Recognizing the loops and helix edge of a bacterial thioesterase family protein

A surface that mixes exposed backbone, charged groups and small nonpolar patches poses a chemical problem: a partner must cover the nonpolar parts while compensating the polar ones for the water they lose. The target here, a thioesterase family protein from Propionibacteriaceae, presents such a surface to a three-helix minibinder of 64 residues. All structures and binding effects are computed estimates that await experimental confirmation.

Target sequence: MAPFRAHNDMVWDGEVVRCATMAHHANLGGGIHGGVLAAMLDAVMGGNVILGLPADKMAVTSSMTVNYLRAGRIGDTLVASAVVRKLGRSLAYADGTVTVEGSDDPVATATGVFAIIRRPTPDPLVRF

Starting binder: MTVEEYEAIIEMYVGIYELNAERAKETGEPRYAKIARKAKRHIDGLEAENPEFKEALERIRGAQ

Predicted starting complex, target first:
């Protein structure tokens, strides 16, 4: 569906983001690229924030801090989960964690700040 | 937002809704019903806010 997530084999089920890691997720050293972990954390935190918002609102990432705690191995299925800490008026705050499926030990963690904005509607002038 | 972007977002929420409604039936766990309700709220809201895109998709699908 979303091109970035489809291209990187990331699946969001409304709760968690899963990625069955393959060779194209590898960094030059053969481990899982840090960008894959960051993308999973951004997707799971942002998705959980957006689901909690009114339908006329959306969220965009303002900032995200990622801590890389241990190397993942190609072949692992990674699971990203999030806790939405606060849905404020203009900002939302969430924490994220990536684990290997079946393990409680985090591979990476993140905190994120999300700007809450009104979801764009079609511009009436475009219909002229 | 384009009609293609709208379609992609709607299909995503419909998929989330269907998956979690099924999980709620199979497991009885309240969290899946809650996720399904959130997804449905977004589907309903997007359709209400974007009637032109909803109509355009219906015409395209009806023509095919």
């Amino acid at each position: 569906m979303a091109p970035f997530r489809a291209h990187n084999d990331m699946v969001w089920d409304g709760e968690v983001v899963r990625c069955a890691t393959m060779a194209h997720h590898a960094n030059l050293g053969g481990g899982i690229h840090g960008g894959v972990l960051a993308a999973m954390l951004d997707a799971v935190m942002g998705g959980n924030v957006i689901l909690g918002l009114p339908a006329d609102k959306m969220a965009v990432t303002s900032s995200m801090t990622v801590n890389y705690l241990r190397a993942g191995r190609i072949g692992d299925t990674l699971v990203a989960s999030a806790v939405v800490r606060k849905l404020g008026r203009s900002l939302a705050y969430a924490d994220g964690t990536v684990t290997v499926e079946g393990s409680d030990d985090p591979v990476a963690t993140a905190t994120g700040v999300f700007a809450i904005i009104r979801r764009p509607t079609p511009d009436p002038l475009v219909r002229f | 937002m384009t009609v293609e972007e709208y379609e992609a977002i709607i299909e995503m929420y419909v998929g989330i809704y269907e998956l979690n409604a099924e999980r709620a039936k199979e497991t009885g766990e309240p969290r899946y019903a809650k996720i399904a309700r959130k997804a449905k709220r977004h589907i309903d809201g997007l359709e209400a806010e974007n009637p032109e895109f909803k109509e355009a998709l219906e015409r395209i699908r009806g023509a095919q």

Initially, the binder's first helix lies along the target loop from Trp12 to Gly14, while its second reaches target Glu15 and the backbone around target Leu51. Below, target residues are always identified as such, and all others belong to the binder. Each mutant is made from and compared with the working design, the best so far, and only mutants that improve on it are carried forward.

The Y13R/R23E/L46F/E52R change is predicted to hurt binding severely. No reliable pose emerges, so the new contacts are unknown. Plausibly, Arg13 brings charge to where tyrosine touched nonpolar target Leu51, and Glu23 turns a salt bridge with target Asp13 into repulsion, but the four mutations cannot be separated.

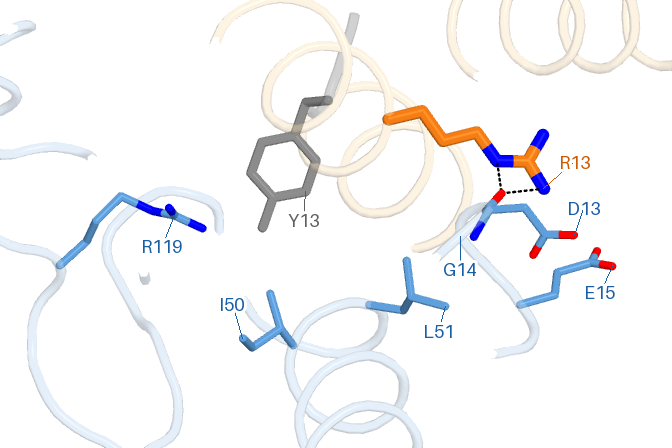
Y13R near target Ile50 and Leu51, with the old side chain in gray, the new in orange and target residues in blue. Dashes in these pictures mark polar contacts in a single prediction; some don't hold up in repeat predictions, and the text doesn't count them.

For Y13F, the computed result is tighter binding, and this mutant becomes the working design. The first-helix ring still rests against target Leu51, while Met1 gains contact with target Pro120 and His42 with target Ala55. Removing the hydroxyl probably suits a nonpolar patch where it is costly to bury.

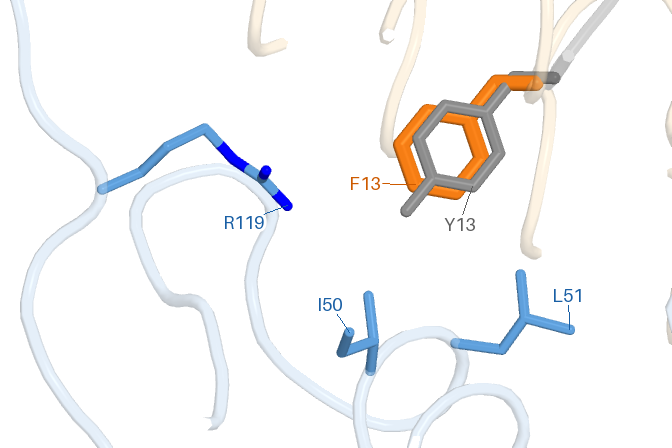
Y13F beside target Ile50, Leu51 and Arg119.

With G45N in place, the binder is expected to underperform the working design. The new second-helix asparagine hydrogen-bonds to the backbone of target Ala55, but Arg41 and His42 lose bonds to the target backbone nearby. A side chain may crowd a close approach that glycine allows.

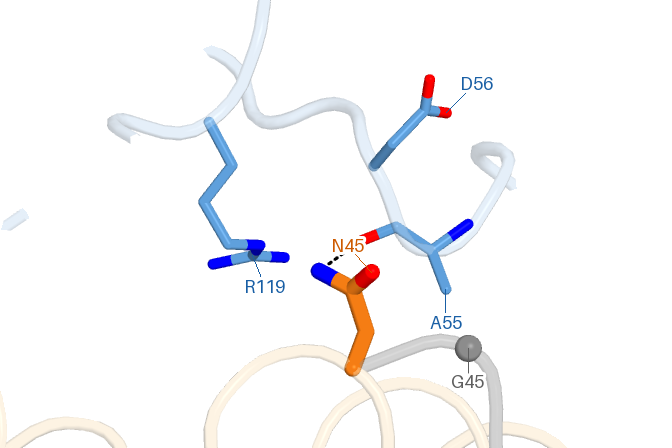
G45N beside target Ala55, Asp56 and Arg119.

The L19F/R31N/Y32A/E52Y change is modelled as neutral for binding. Phe19 keeps the contact with target Asp13, and Tyr52 moves from target Pro122 to Pro124. Asn31 replaces a salt bridge to target Glu15 with a hydrogen bond, while Arg23 gains a bridge to that carboxylate, which may compensate.

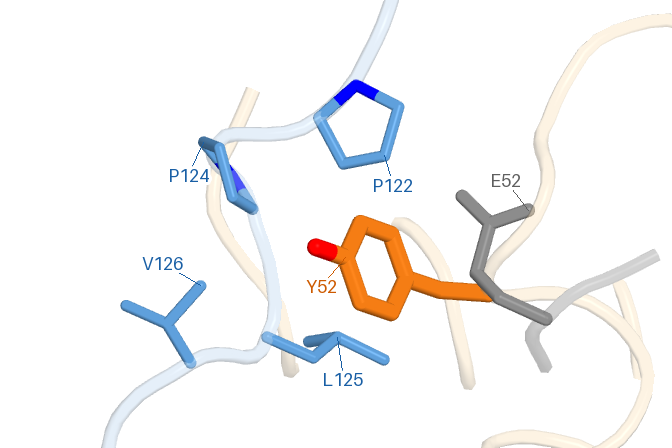
E52Y near target Pro122 and Pro124.

Calculation gives F13L/N20T/K38R/E52T much weaker binding. The pose shifts: Leu13 scarcely reaches target Leu51, Thr20 loses the asparagine's hydrogen bond to the backbone of target Asp13, and Thr52 leaves target Pro122. Arg38 still lies against target Leu51. Lost reach at positions 13 and 20 is a reasonable explanation, though neither mutation is tested alone.

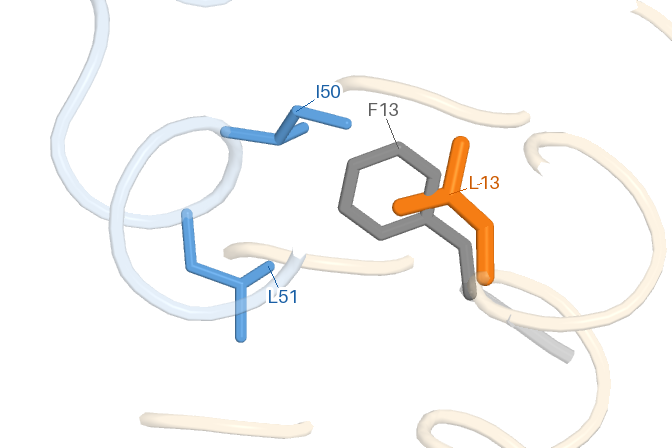
F13L near target Ile50 and Leu51, with the old binder laid onto the new pose.

With F53R in place, the binder is predicted to match the working design. This third-helix position trades ring packing against target Pro122 for a hydrogen bond to the backbone of target Asp123 and contact with target Leu125, apparently an even exchange.

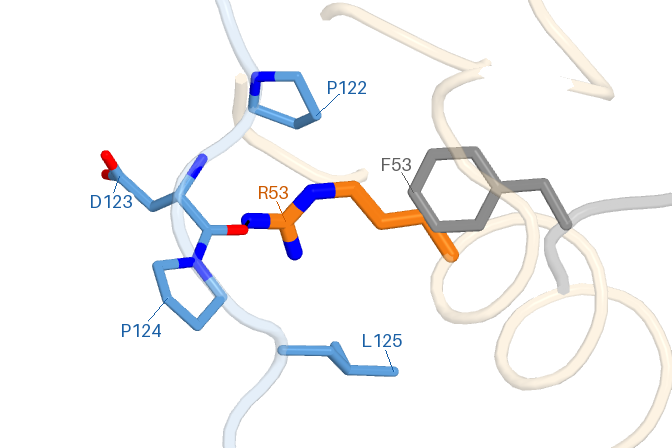
F53R beside target Pro122, Asp123 and Leu125.

The M12Q change is computed to be neutral. Methionine in the first helix lies against target Trp12, whereas glutamine only grazes target Ala2 and Arg5. Either the tryptophan contact contributes little, or new contacts elsewhere, including Phe13 with target Ile50, offset its loss.

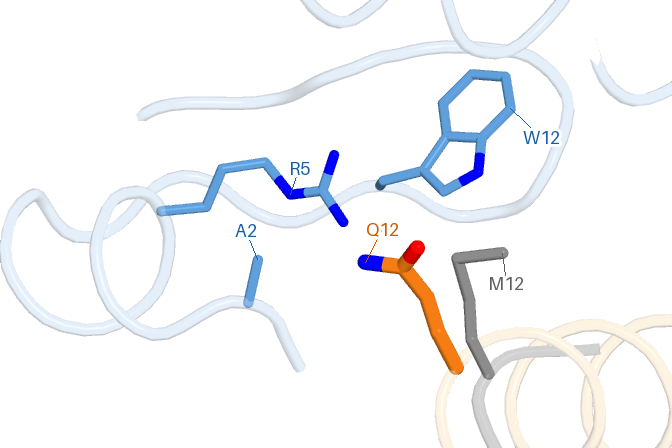
M12Q near target Ala2, Arg5 and Trp12.

The prediction for R23V/I35E/L46K/F53Y is far weaker binding, with no dependable pose. Val23 cannot form the salt bridge to target Asp13, and Glu35 puts a carboxylate where isoleucine covered target Gly14 and Glu15. Both seem ill suited to an acidic loop, although the other mutations may contribute.

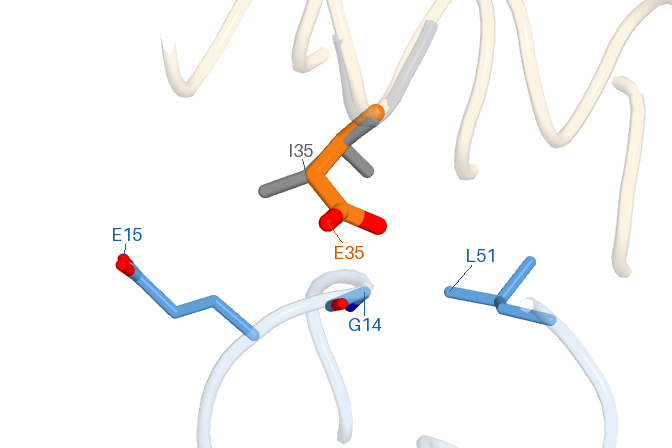
I35E near target Gly14 and Glu15, with the mutant laid onto the earlier pose.

Carrying R41A, the modelled binder appears to equal the working design. The second helix loses the arginine's hydrogen bonds to the backbone of target Leu51 and Leu53, along with the bond from His42 to target Leu51. These bonds therefore look dispensable, and their loss alone is unlikely to explain the G45N result.

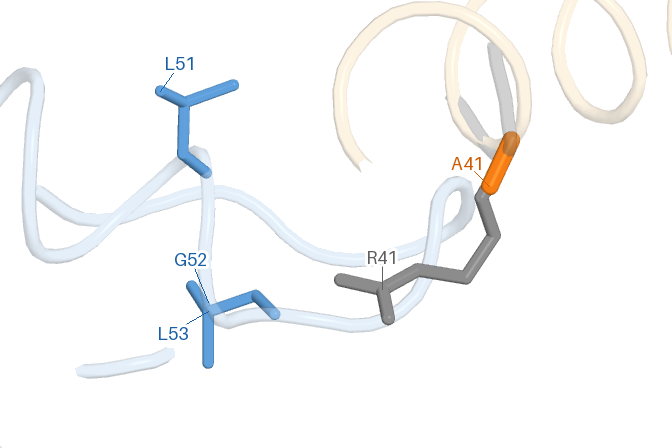
R41A beside target Leu51, Gly52 and Leu53.

The M1I change leaves predicted binding about the same. The N-terminal isoleucine keeps contact with target Pro120, adds target Pro122 and forms a backbone hydrogen bond with target Thr121, while His42 loses its bond to target Leu51. Extra contacts at a potentially mobile chain end may be worth little.

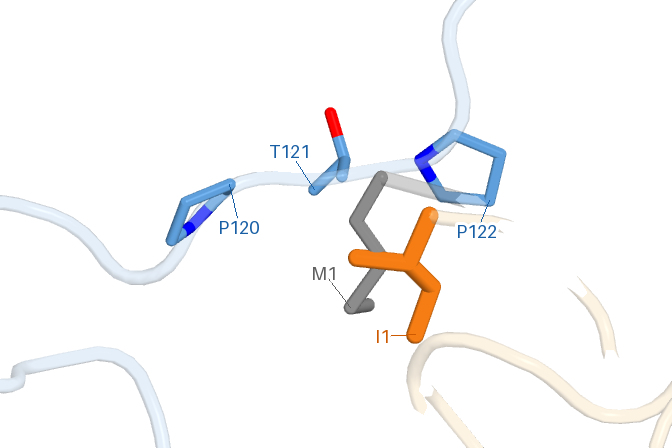
M1I beside target Pro120, Thr121 and Pro122.

For N50F, computed binding is essentially unaltered. The ring, in the loop after the second helix, extends the contact with target Pro122 to target Thr121, but Met1 leaves target Pro120. Packing seems to be redistributed without net gain.

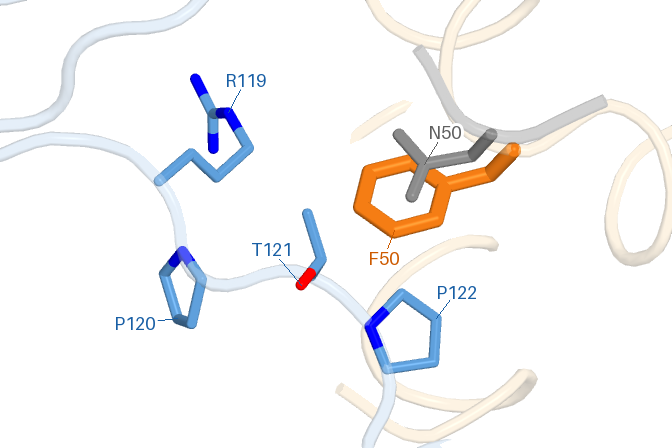
N50F near target Thr121 and Pro122.

With M12V in place, the binder is expected to match the working design. Valine still touches target Trp12 despite its shorter reach. Together with M12Q, this suggests that position 12 tolerates differences in both size and polarity.

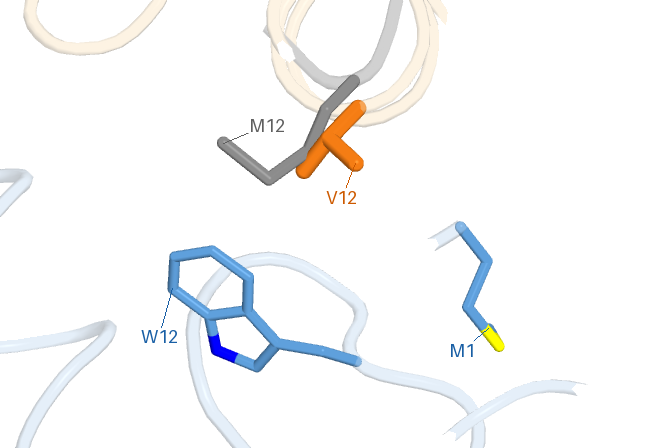
M12V near target Met1 and Trp12.

The V3Y/G15Y/I16V/E52G change is predicted to help binding, and all four mutations enter the working design. Two previously idle first-helix positions now engage, Tyr3 with target Pro122 and Tyr15 with target Val11. Val16 spans target Trp12, Asp13 and Gly14. Gly52 and Phe53 no longer touch target Pro122, but Tyr6 does. Broader nonpolar coverage by the first helix may explain the gain, though no single mutation can be credited.

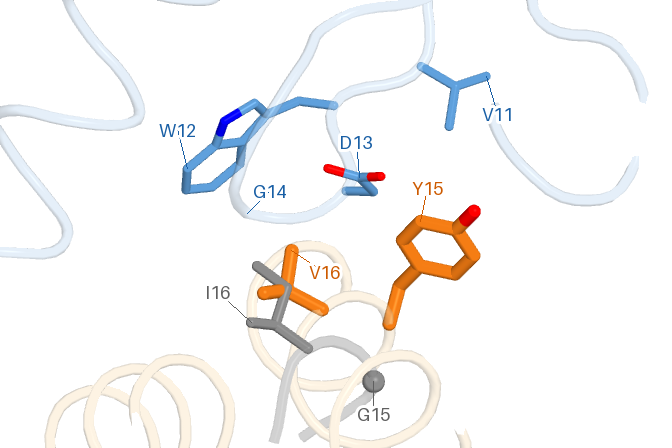
I16V and G15Y along target Val11, Trp12, Asp13 and Gly14.

Calculation gives Y6L tighter binding, and it too is retained. Leucine meets target Pro122 as tyrosine did, while Met1 gains a backbone hydrogen bond with target Asp123 and His42 regains packing against target Leu51. The smaller first-helix side chain may let the target loop settle more closely.

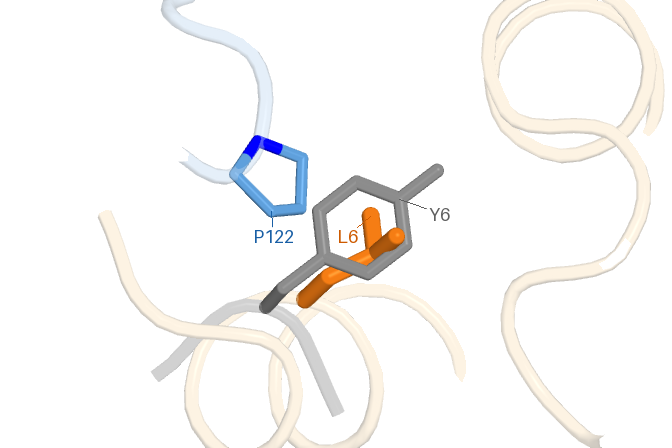
Y6L beside target Pro122.

With R31P in place, the binder is predicted to fall short of the working design. The salt bridge to target Glu15 disappears, and proline makes no lasting contact in return. Unlike the earlier asparagine, it cannot donate a hydrogen bond, and it may also disturb the second helix.

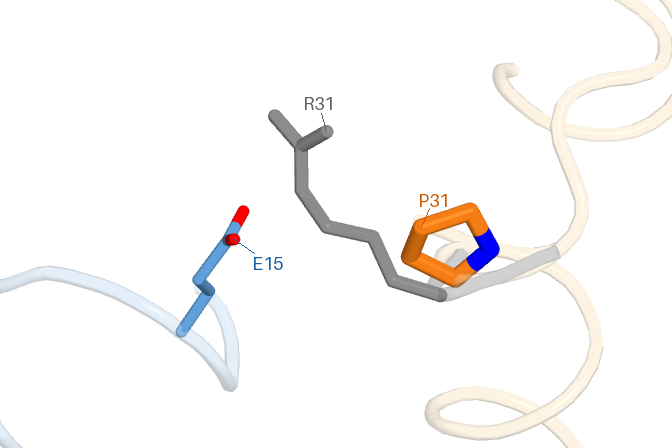
R31P near target Glu15.

The A8Y/R31Y/I35T/K38Y change greatly weakens modelled binding. Tyr8 gains contact with target Arg5, and Tyr38 stays against target Leu51. However, Tyr31 touches target Glu15 without pairing its charge, and Thr35 keeps only the contact with target Gly14. Poorer recognition of the glutamate is a plausible cause, consistent with R31P but not isolated here.

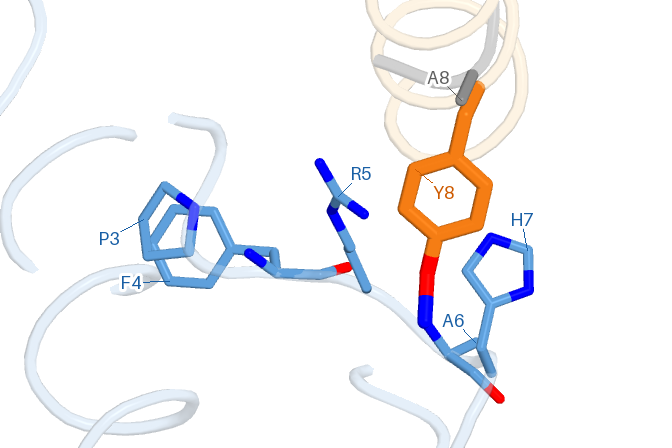
A8Y near target Pro3, Phe4 and Arg5.

The estimate for I60L is unchanged binding. Both isomers merely brush target Arg127 from the third helix, so their different branching probably has little to act on.

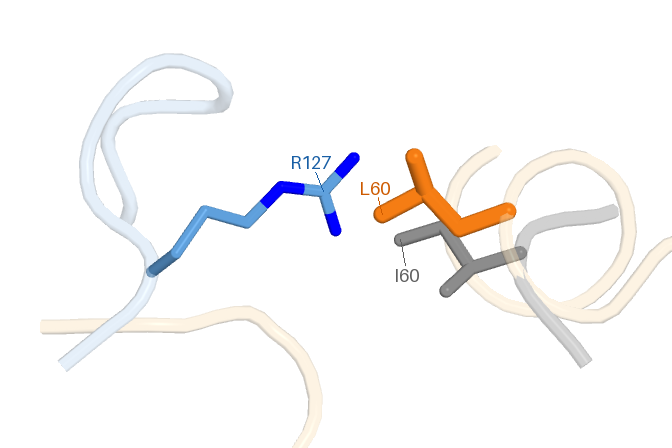
I60L near target Arg127.

With I60E in place, the binder is again predicted to match the working design. Glutamate could in principle pair with target Arg127, but it forms no persistent contact, perhaps because both charges remain well solvated at the rim.

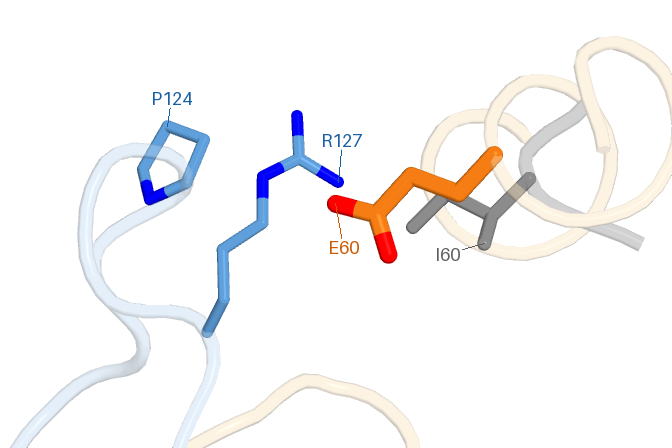
I60E near target Pro124 and Arg127.

The best design overall carries V3Y/Y6L/Y13F/G15Y/I16V/E52G. It is predicted to bind far better than the starting binder, and its interface is modelled with confidence.

Final binder: MTYEELEAIIEMFVYVYELNAERAKETGEPRYAKIARKAKRHIDGLEAENPGFKEALERIRGAQ

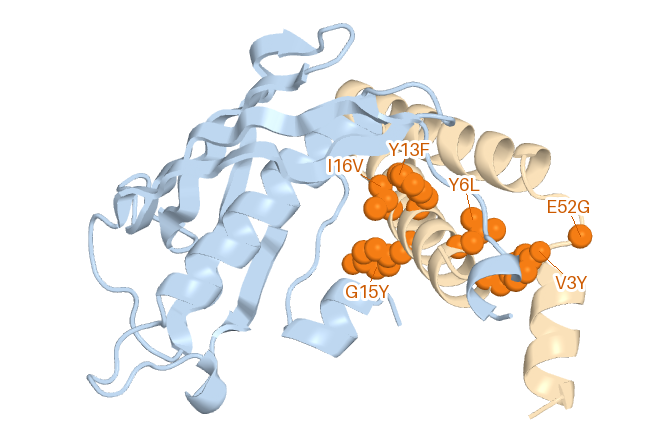
The final complex, with the target in pale blue, the binder in pale orange and side chains that differ from the start as orange spheres.

The predictions favor a binder that meets the target's acidic loop with positive charges and hydrogen-bond donors: Arg23 for target Asp13, Arg31 for target Glu15 and Asn20 for the backbone, with Tyr15, Val16 and Ile35 packing alongside. Around target Leu51 they favor phenylalanine over tyrosine at position 13 and glycine over asparagine at 45, while His42, never varied, bonds to the target backbone. At target Pro122 they favor nonpolar packing, with a compact Leu6 beside Tyr3.

Positions 1, 12, 41, 50, 53 and 60 tolerate the single substitutions tried, without predicted benefit. The predictions argue against proline at 31 and added bulk at 45. Less certainly, because the evidence comes from combined mutations, they also argue against placing carboxylates opposite the acidic loop or giving up the aromatic ring at 13.